How does a small protein grip an exposed strand lined with charged side chains? Both the backbone and the charges are comfortable in water, so a binder has to replace whatever hydration it removes. This is the problem posed by a site on glutathione-specific gamma-glutamylcyclotransferase from Gammaproteobacteria.

Target sequence: MRNDLWLFGYGSLIWKADFPFVERMKAYILGWSRRFYQGSTDHRGVPNKPGRVVTLTKALNSQCWGLAYKLPAGTVEQTLHSLDYRERGGYQRLEIDLFLDTNECVRGLTYFADEANANFLGAEETSNIANQIINSRGPSGDNIEYVLRLEKALEALSVQDTHVRDIANAVRYLKS

Starting minibinder, 63 residues: MIEVKLLSDEVVEFIVRVKKASEARELRRRLMKELKDILERPLGIDYIKDGNTFIAKIQFKLR

The two are predicted to dock like this:
């Protein structure tokens, strides 16, 4: 077992890293896309009115930008237990290569929900996703806040993500 | 050149431009050793790529 553990955040972990880390930088993963295909019944929605949050979907020749965090060796187990609890709504661990902006490549860990997940909603028209988002709220706040925070976080990283941008624009249009 | 910012009563940040991440890690180790009377422990390093170099923000807990 390695003493260094890298964690990859592509969603709320970009702006809400409630864990200690010793290094943080921009990074990407290969073969995956960030998509608002996962239902949220416990953070950004409720069981009978789920919100939409991001997961990873396999996408040939694609890369997904986010943040890599190097965890302190002494806190790895505690941090993973906390993240497993935070992501208990159906996300599972994925081991994956992280291509760091510092020109290093490391083996890391991220969380994703696949089609077998009970809360997986899948692909949908941008307007339908946006309509669902504006009508959903949960214990962590309104679903619209999640979308706009993600857009802002990606912009601060100089990451262009047309999927997130199109949804954020549609949400803003519907709320105007 | 190293810039120093007090982020709070308990956190200090050293900002330096480096060509490699290893230079920032080495500086963090050296700062912790040389300033142990002031610095309690390292907190983390944020890297921001800027062309062919990086801006490294090295953070410590103050004693």
């Amino acid at each position: 077992m390695r003493n260094d553990l890298w964690l990859f955040g592509y969603g709320s972990l970009i702006w809400k890293a409630d864990f200690p880390f010793v290094e943080r930088m921009k990074a990407y993963i290969l073969g995956w896309s960030r998509r608002f295909y996962q239902g949220s019944t416990d953070h950004r929605g409720v069981p009978n009115k789920p919100g939409r949050v991001v997961t990873l979907t396999k996408a040939l020749n694609s890369q997904c930008w986010g943040l890599a965090y190097k965890l302190p060796a002494g806190t790895v187990e505690q941090t993973l237990h906390s993240l497993d609890y935070r992501e208990r709504g159906g996300y599972q661990r994925l081991e994956i290569d992280l291509f760091l902006d510092t020109n290093e490549c490391v083996r890391g860990l991220t969380y994703f929900a696949d089609e077998a997940n009970a809360n997986f909603l899948g692909a949908e028209e941008t307007s339908n996703i946006a309509n669902q988002i504006i009508n959903s709220r949960g214990p962590s706040g309104d679903n619209i806040e999640y979308v706009l925070r993600l857009e802002k976080a990606l912009e601060a990283l100089s990451v262009q993500d047309t999927h997130v941008r199109d949804i954020a624009n549609a949400v803003r249009y519907l709320k105007s | 050149m190293i810039e120093v910012k007090l982020l709070s009563d308990e956190v200090v940040e050293f900002i330096v431009r480096v060509k490699k991440a290893s230079e920032a890690r080495e500086l963090r180790r050296r700062l912790m050793k040389e300033l142990k009377d002031i610095l309690e422990r390292p907190l983390g390093i944020d890297y921001i790529k800027d062309g062919n170099t990086f801006i490294a923000k090295i953070q410590f807990k103050l004693r």

All structures and binding outcomes here are computed, and none comes from an experiment. Each design is compared with the parent sequence, the best so far. Residues belong to the binder unless marked as the target's.

What does R25E/I45R/D46A do to the starting sequence?

Prediction: It scores far below the parent, with no reliable pose. In the parent, helix residue R25 forms salt bridges with target E23 and E104. On the binder's third strand, D46 pairs with target R24, and I45 makes backbone hydrogen bonds with target V22 and R24. Spoiled charge pairing is a likely cause, though no swap is isolated.

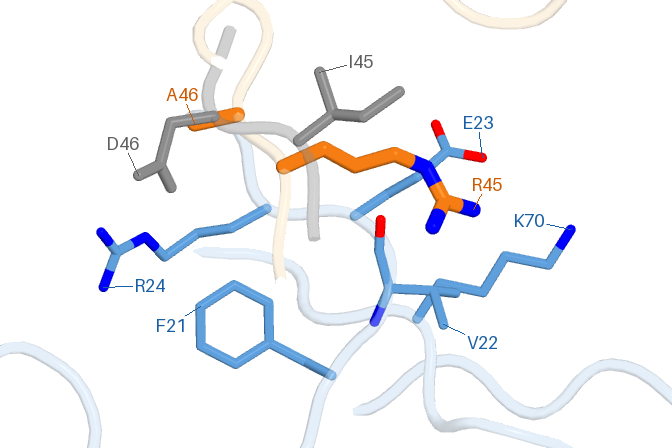
I45R/D46A laid onto the parent's pose near target V22, E23 and R24, with old side chains gray, new ones orange and target residues blue. In every panel, a dashed line is a polar contact in that particular model; the description keeps to bonds found in a majority of the models.

How does A21P, in the first helix, fare?

Prediction: It scores about level with the parent and is not kept. Proline rests against target T102 as alanine does, although R25 loses its salt bridge to target E104 and Y47 its contact with target T102.

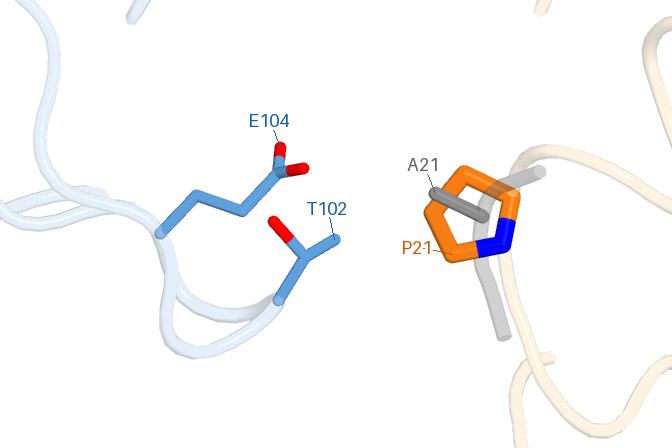
A21P beside target T102 and E104.

What happens with Y47F on the third strand?

Prediction: This design is predicted to bind better and becomes the parent sequence. Phenylalanine gives up tyrosine's hydrogen bond to target E23 but still lies against target E23, M25 and T102, its backbone bonded to target R24. Removing the hydroxyl may free target E23 for the salt bridge it now forms with binder R28.

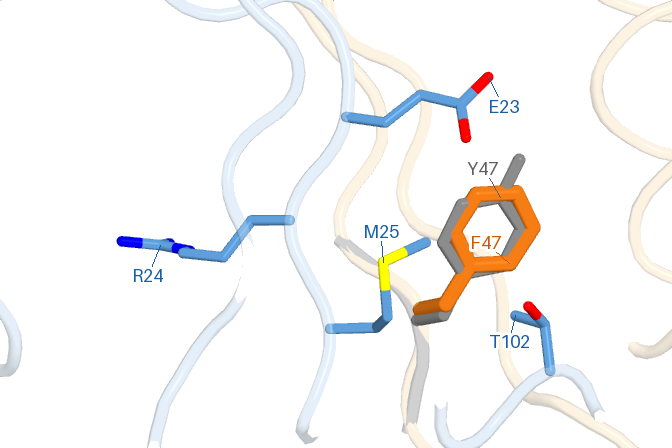
Y47F among target E23, R24, M25 and T102.

Where does L43W/D46Y/F54S land?

Prediction: It scores far below the parent and cannot be placed with confidence. L43 only grazes target F21 and V22, whereas D46 supplies a salt bridge and F54, on the fourth strand, covers target loop residues D101 and T102. Either loss, or tryptophan's bulk, could be responsible.

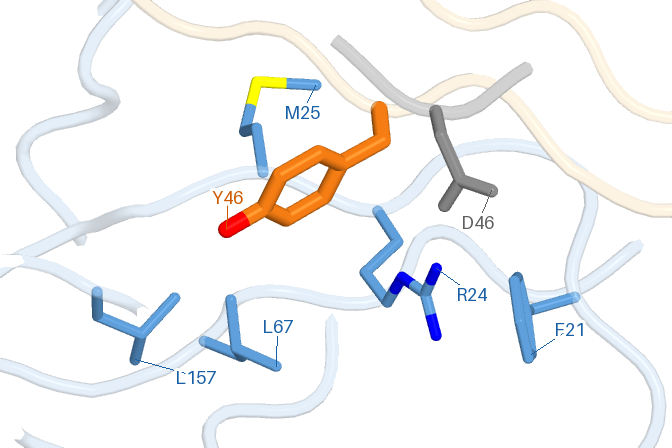
D46Y with target F21, R24 and M25.

Does D46I/K49Y/F54T help or hurt?

Prediction: It is predicted to bind worse, in a different pose. These positions leave target R24, D101 and T102. Instead, I46 meets target Q92 and F112, Y49 hydrogen-bonds to target R93, and T54 has no stable partner.

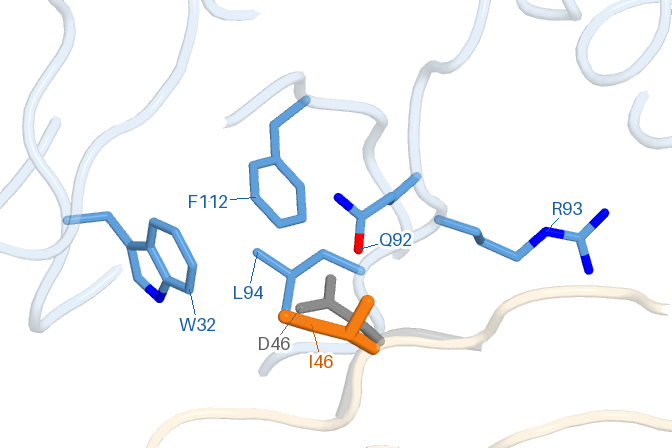
D46I near target Q92, R93 and F112, with the parent laid onto the new pose.

What follows from F47D alone?

Prediction: Binding is predicted to be far worse, and no dependable pose emerges. Aspartate removes the ring lying across target E23, M25 and T102, and probably brings repulsion from that glutamate.

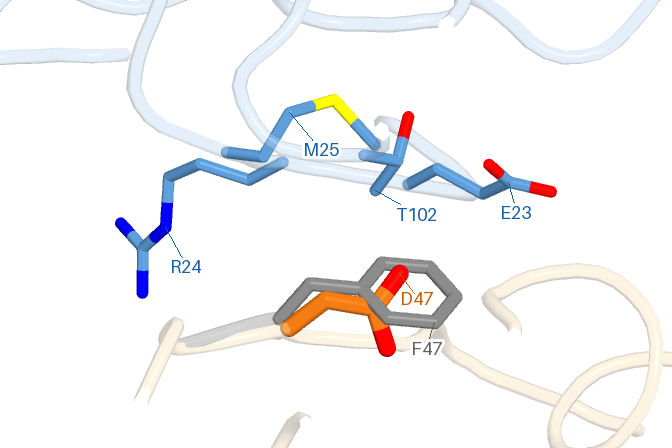
F47D laid onto the parent's pose beside target E23, M25 and T102.

How does the helix swap R25Y compare?

Prediction: It scores far below the parent, without a settled pose. Tyrosine might pack against target E23 as arginine does, but cannot form salt bridges with target E23 and E104, which suggests that the positive charge matters.

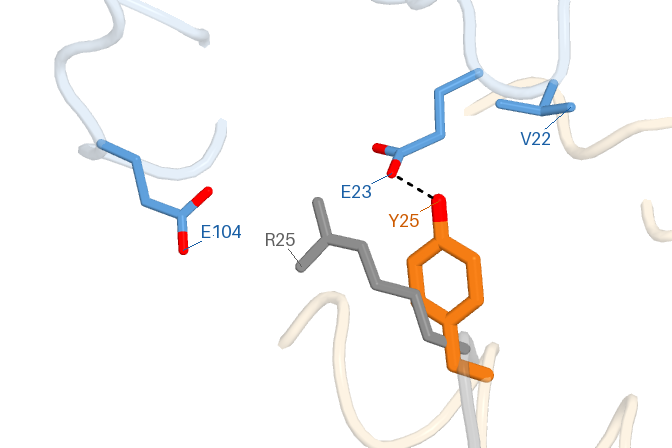
R25Y near target V22, E23 and E104.

What does D46Y do by itself?

Prediction: The design is predicted to bind worse. Tyrosine lies against target F21 and R24, but this packing apparently fails to repay the lost salt bridge to that arginine.

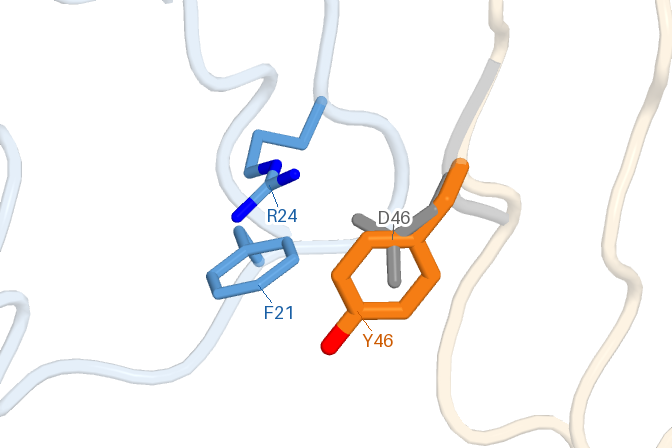
D46Y beside target F21 and R24.

What is the effect of L43Q/K49R/Q59R?

Prediction: It scores above the parent, and all three swaps carry forward. Where K49 simply touches target D101, R49 adds a salt bridge to it and hydrogen bonds to its backbone and to target N103. Position 43 stays marginal, and position 59, previously without a steady partner, now puts a like charge near target R24. R49 is the plausible contributor, but is not tested alone here.

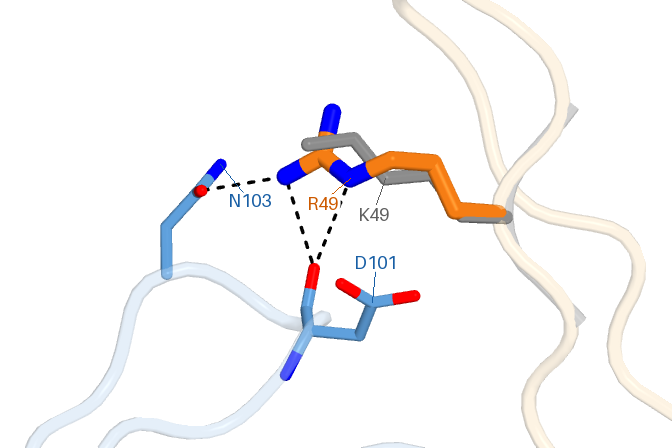
K49R with target D101 and N103.

How does R25H/F47D/R49M perform?

Prediction: It is predicted to bind far worse, with its placement uncertain. The swaps remove R25's salt bridges, F47's ring and R49's polar side-chain contacts. F47D is very costly alone in an earlier parent, so this says little about the other two.

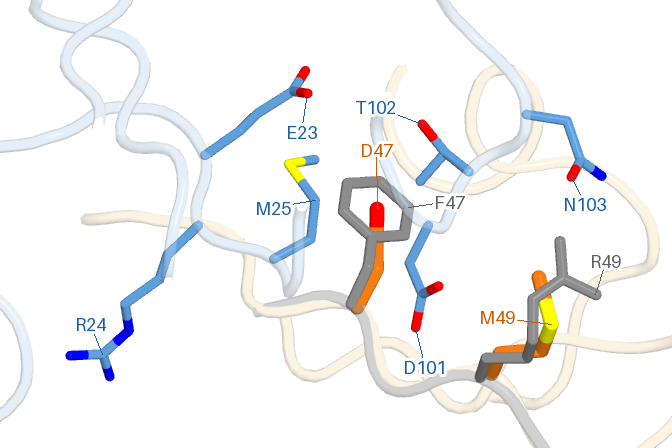
F47D/R49M laid onto the parent's pose near target E23, M25, D101 and N103.

What comes of A21Y/F54L/R59K?

Prediction: The combination scores far below the parent. Y21 reaches beyond alanine's contact with target T102 to target M25 and D101, hydrogen-bonding to the latter. However, L54 only brushes that loop, K59 has no steady contact, and D46 stops packing against target R24. R25 also loses its packing against target E23 and its bridge to target E104, perhaps because the large tyrosine shifts the helix.

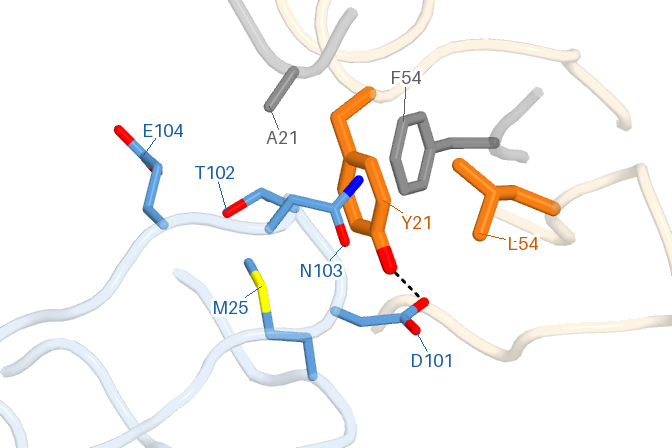
A21Y/F54L near target M25, D101, T102 and E104.

Does A21D/R25A/F47Y change the picture?

Prediction: Much worse binding is predicted, with no trustworthy pose. R25's salt bridges go, an acid replaces the alanine beside target T102, and position 47 regains its hydroxyl. A more negative helix probably suits this acidic patch poorly.

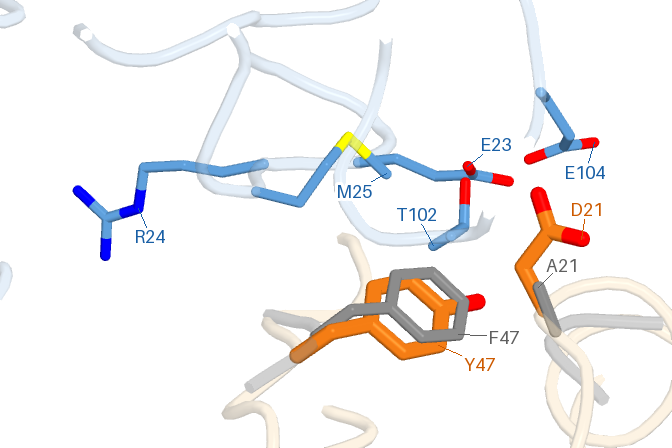
A21D/F47Y laid onto the parent's pose near target E23, T102 and E104.

What about R28F/F47V/R49P?

Prediction: This design falls far below the parent and finds no clear pose. Phenylalanine cannot replace R28's salt bridge to target E23, valine offers less packing surface than F47, and proline removes R49's contacts with target D101 and N103. Proline may also distort the strand.

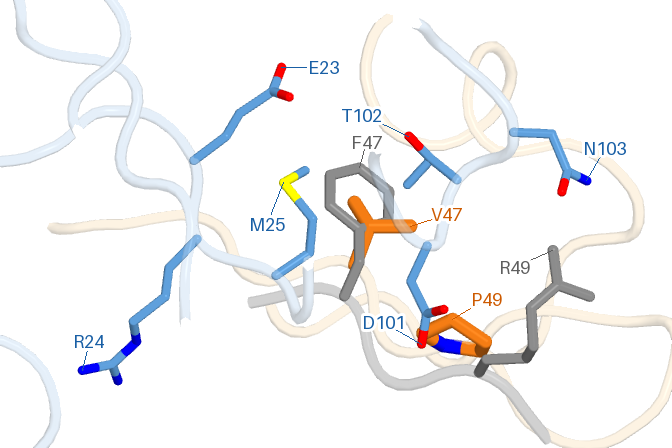
F47V/R49P laid onto the parent's pose beside target E23, M25, D101 and N103.

How does the single swap R49Q fare?

Prediction: It scores below the parent. Glutamine still touches target D101 but loses the salt bridge and the hydrogen bonds to target D101 and N103, suggesting that arginine's charged, hydrogen-bonding tip is useful here.

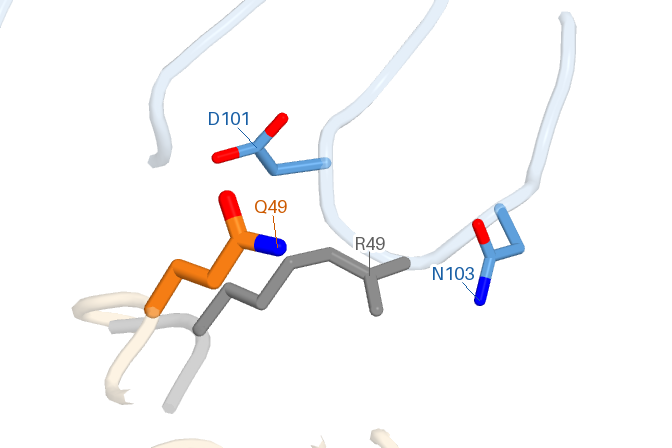
R49Q beside target D101 and N103.

What happens with D46G/R49Y/F54S?

Prediction: It is predicted to bind worse, and the pose changes. Contacts with target R24 and the target's D101 loop give way to a backbone bond from G46 to target L121, while Y49 settles among target K49, P50, N131, Q132 and N135. S54 makes no lasting contact. The new interactions apparently do not make up for the old.

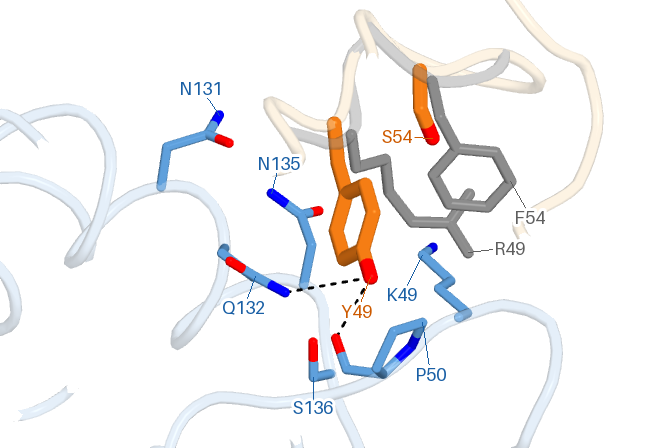
R49Y/F54S near target P50, N131, Q132 and N135, with the parent laid onto the new pose.

Where does R28K/D46E/F54L land?

Prediction: It scores above the parent and is kept. E46 preserves the salt bridge to target R24, and L54 packs against target T102 but no longer D101. K28 gives up the bridge to target E23 and only skims target V22, while R49 loses its bridge to target D101 and its bond to target N103. These contacts do not explain the gain.

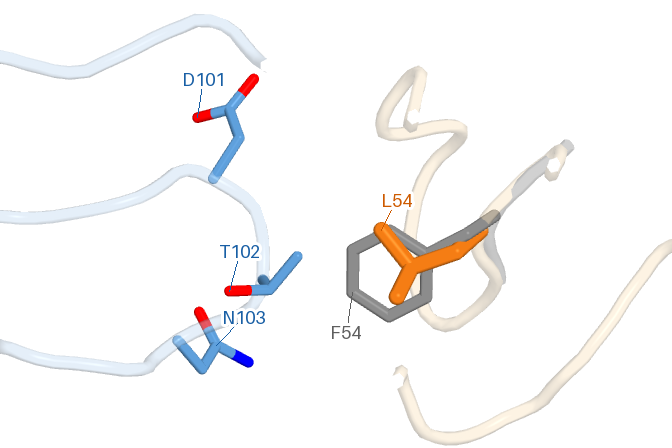
F54L near target D101, T102 and N103.

That design is the best overall. It carries R28K/L43Q/D46E/Y47F/K49R/F54L/Q59R, has a confidently modelled interface, and is predicted to bind far better than the start.

Final sequence: MIEVKLLSDEVVEFIVRVKKASEARELKRRLMKELKDILERPQGIEFIRDGNTLIAKIRFKLR

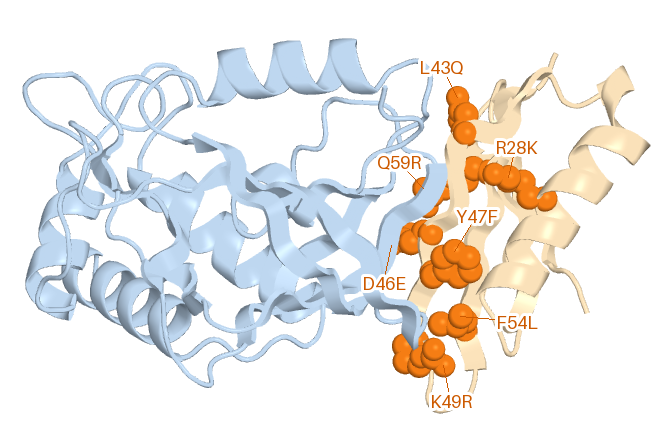
The whole final complex, with the target pale blue, the binder pale orange and side chains that differ from the start as orange spheres.

The predictions favor a binder that pairs its backbone with target V22 and R24 through positions 45 and 47, then matches the surrounding charges. Single swaps support arginine at 25 for target E23 and E104, an acid at 46 for target R24, phenylalanine at 47 across target E23, M25 and T102, and arginine at 49 for target D101. More tentatively, the predictions favor a small residue at 21 and a hydrophobic one at 54, both against target T102.

They disfavor aspartate at 47 and trading the charges at 25, 46 or 49 for neutral side chains. Bulk or negative charge at 21 and small polar residues at 54 also look worth avoiding, though these appear only alongside other swaps.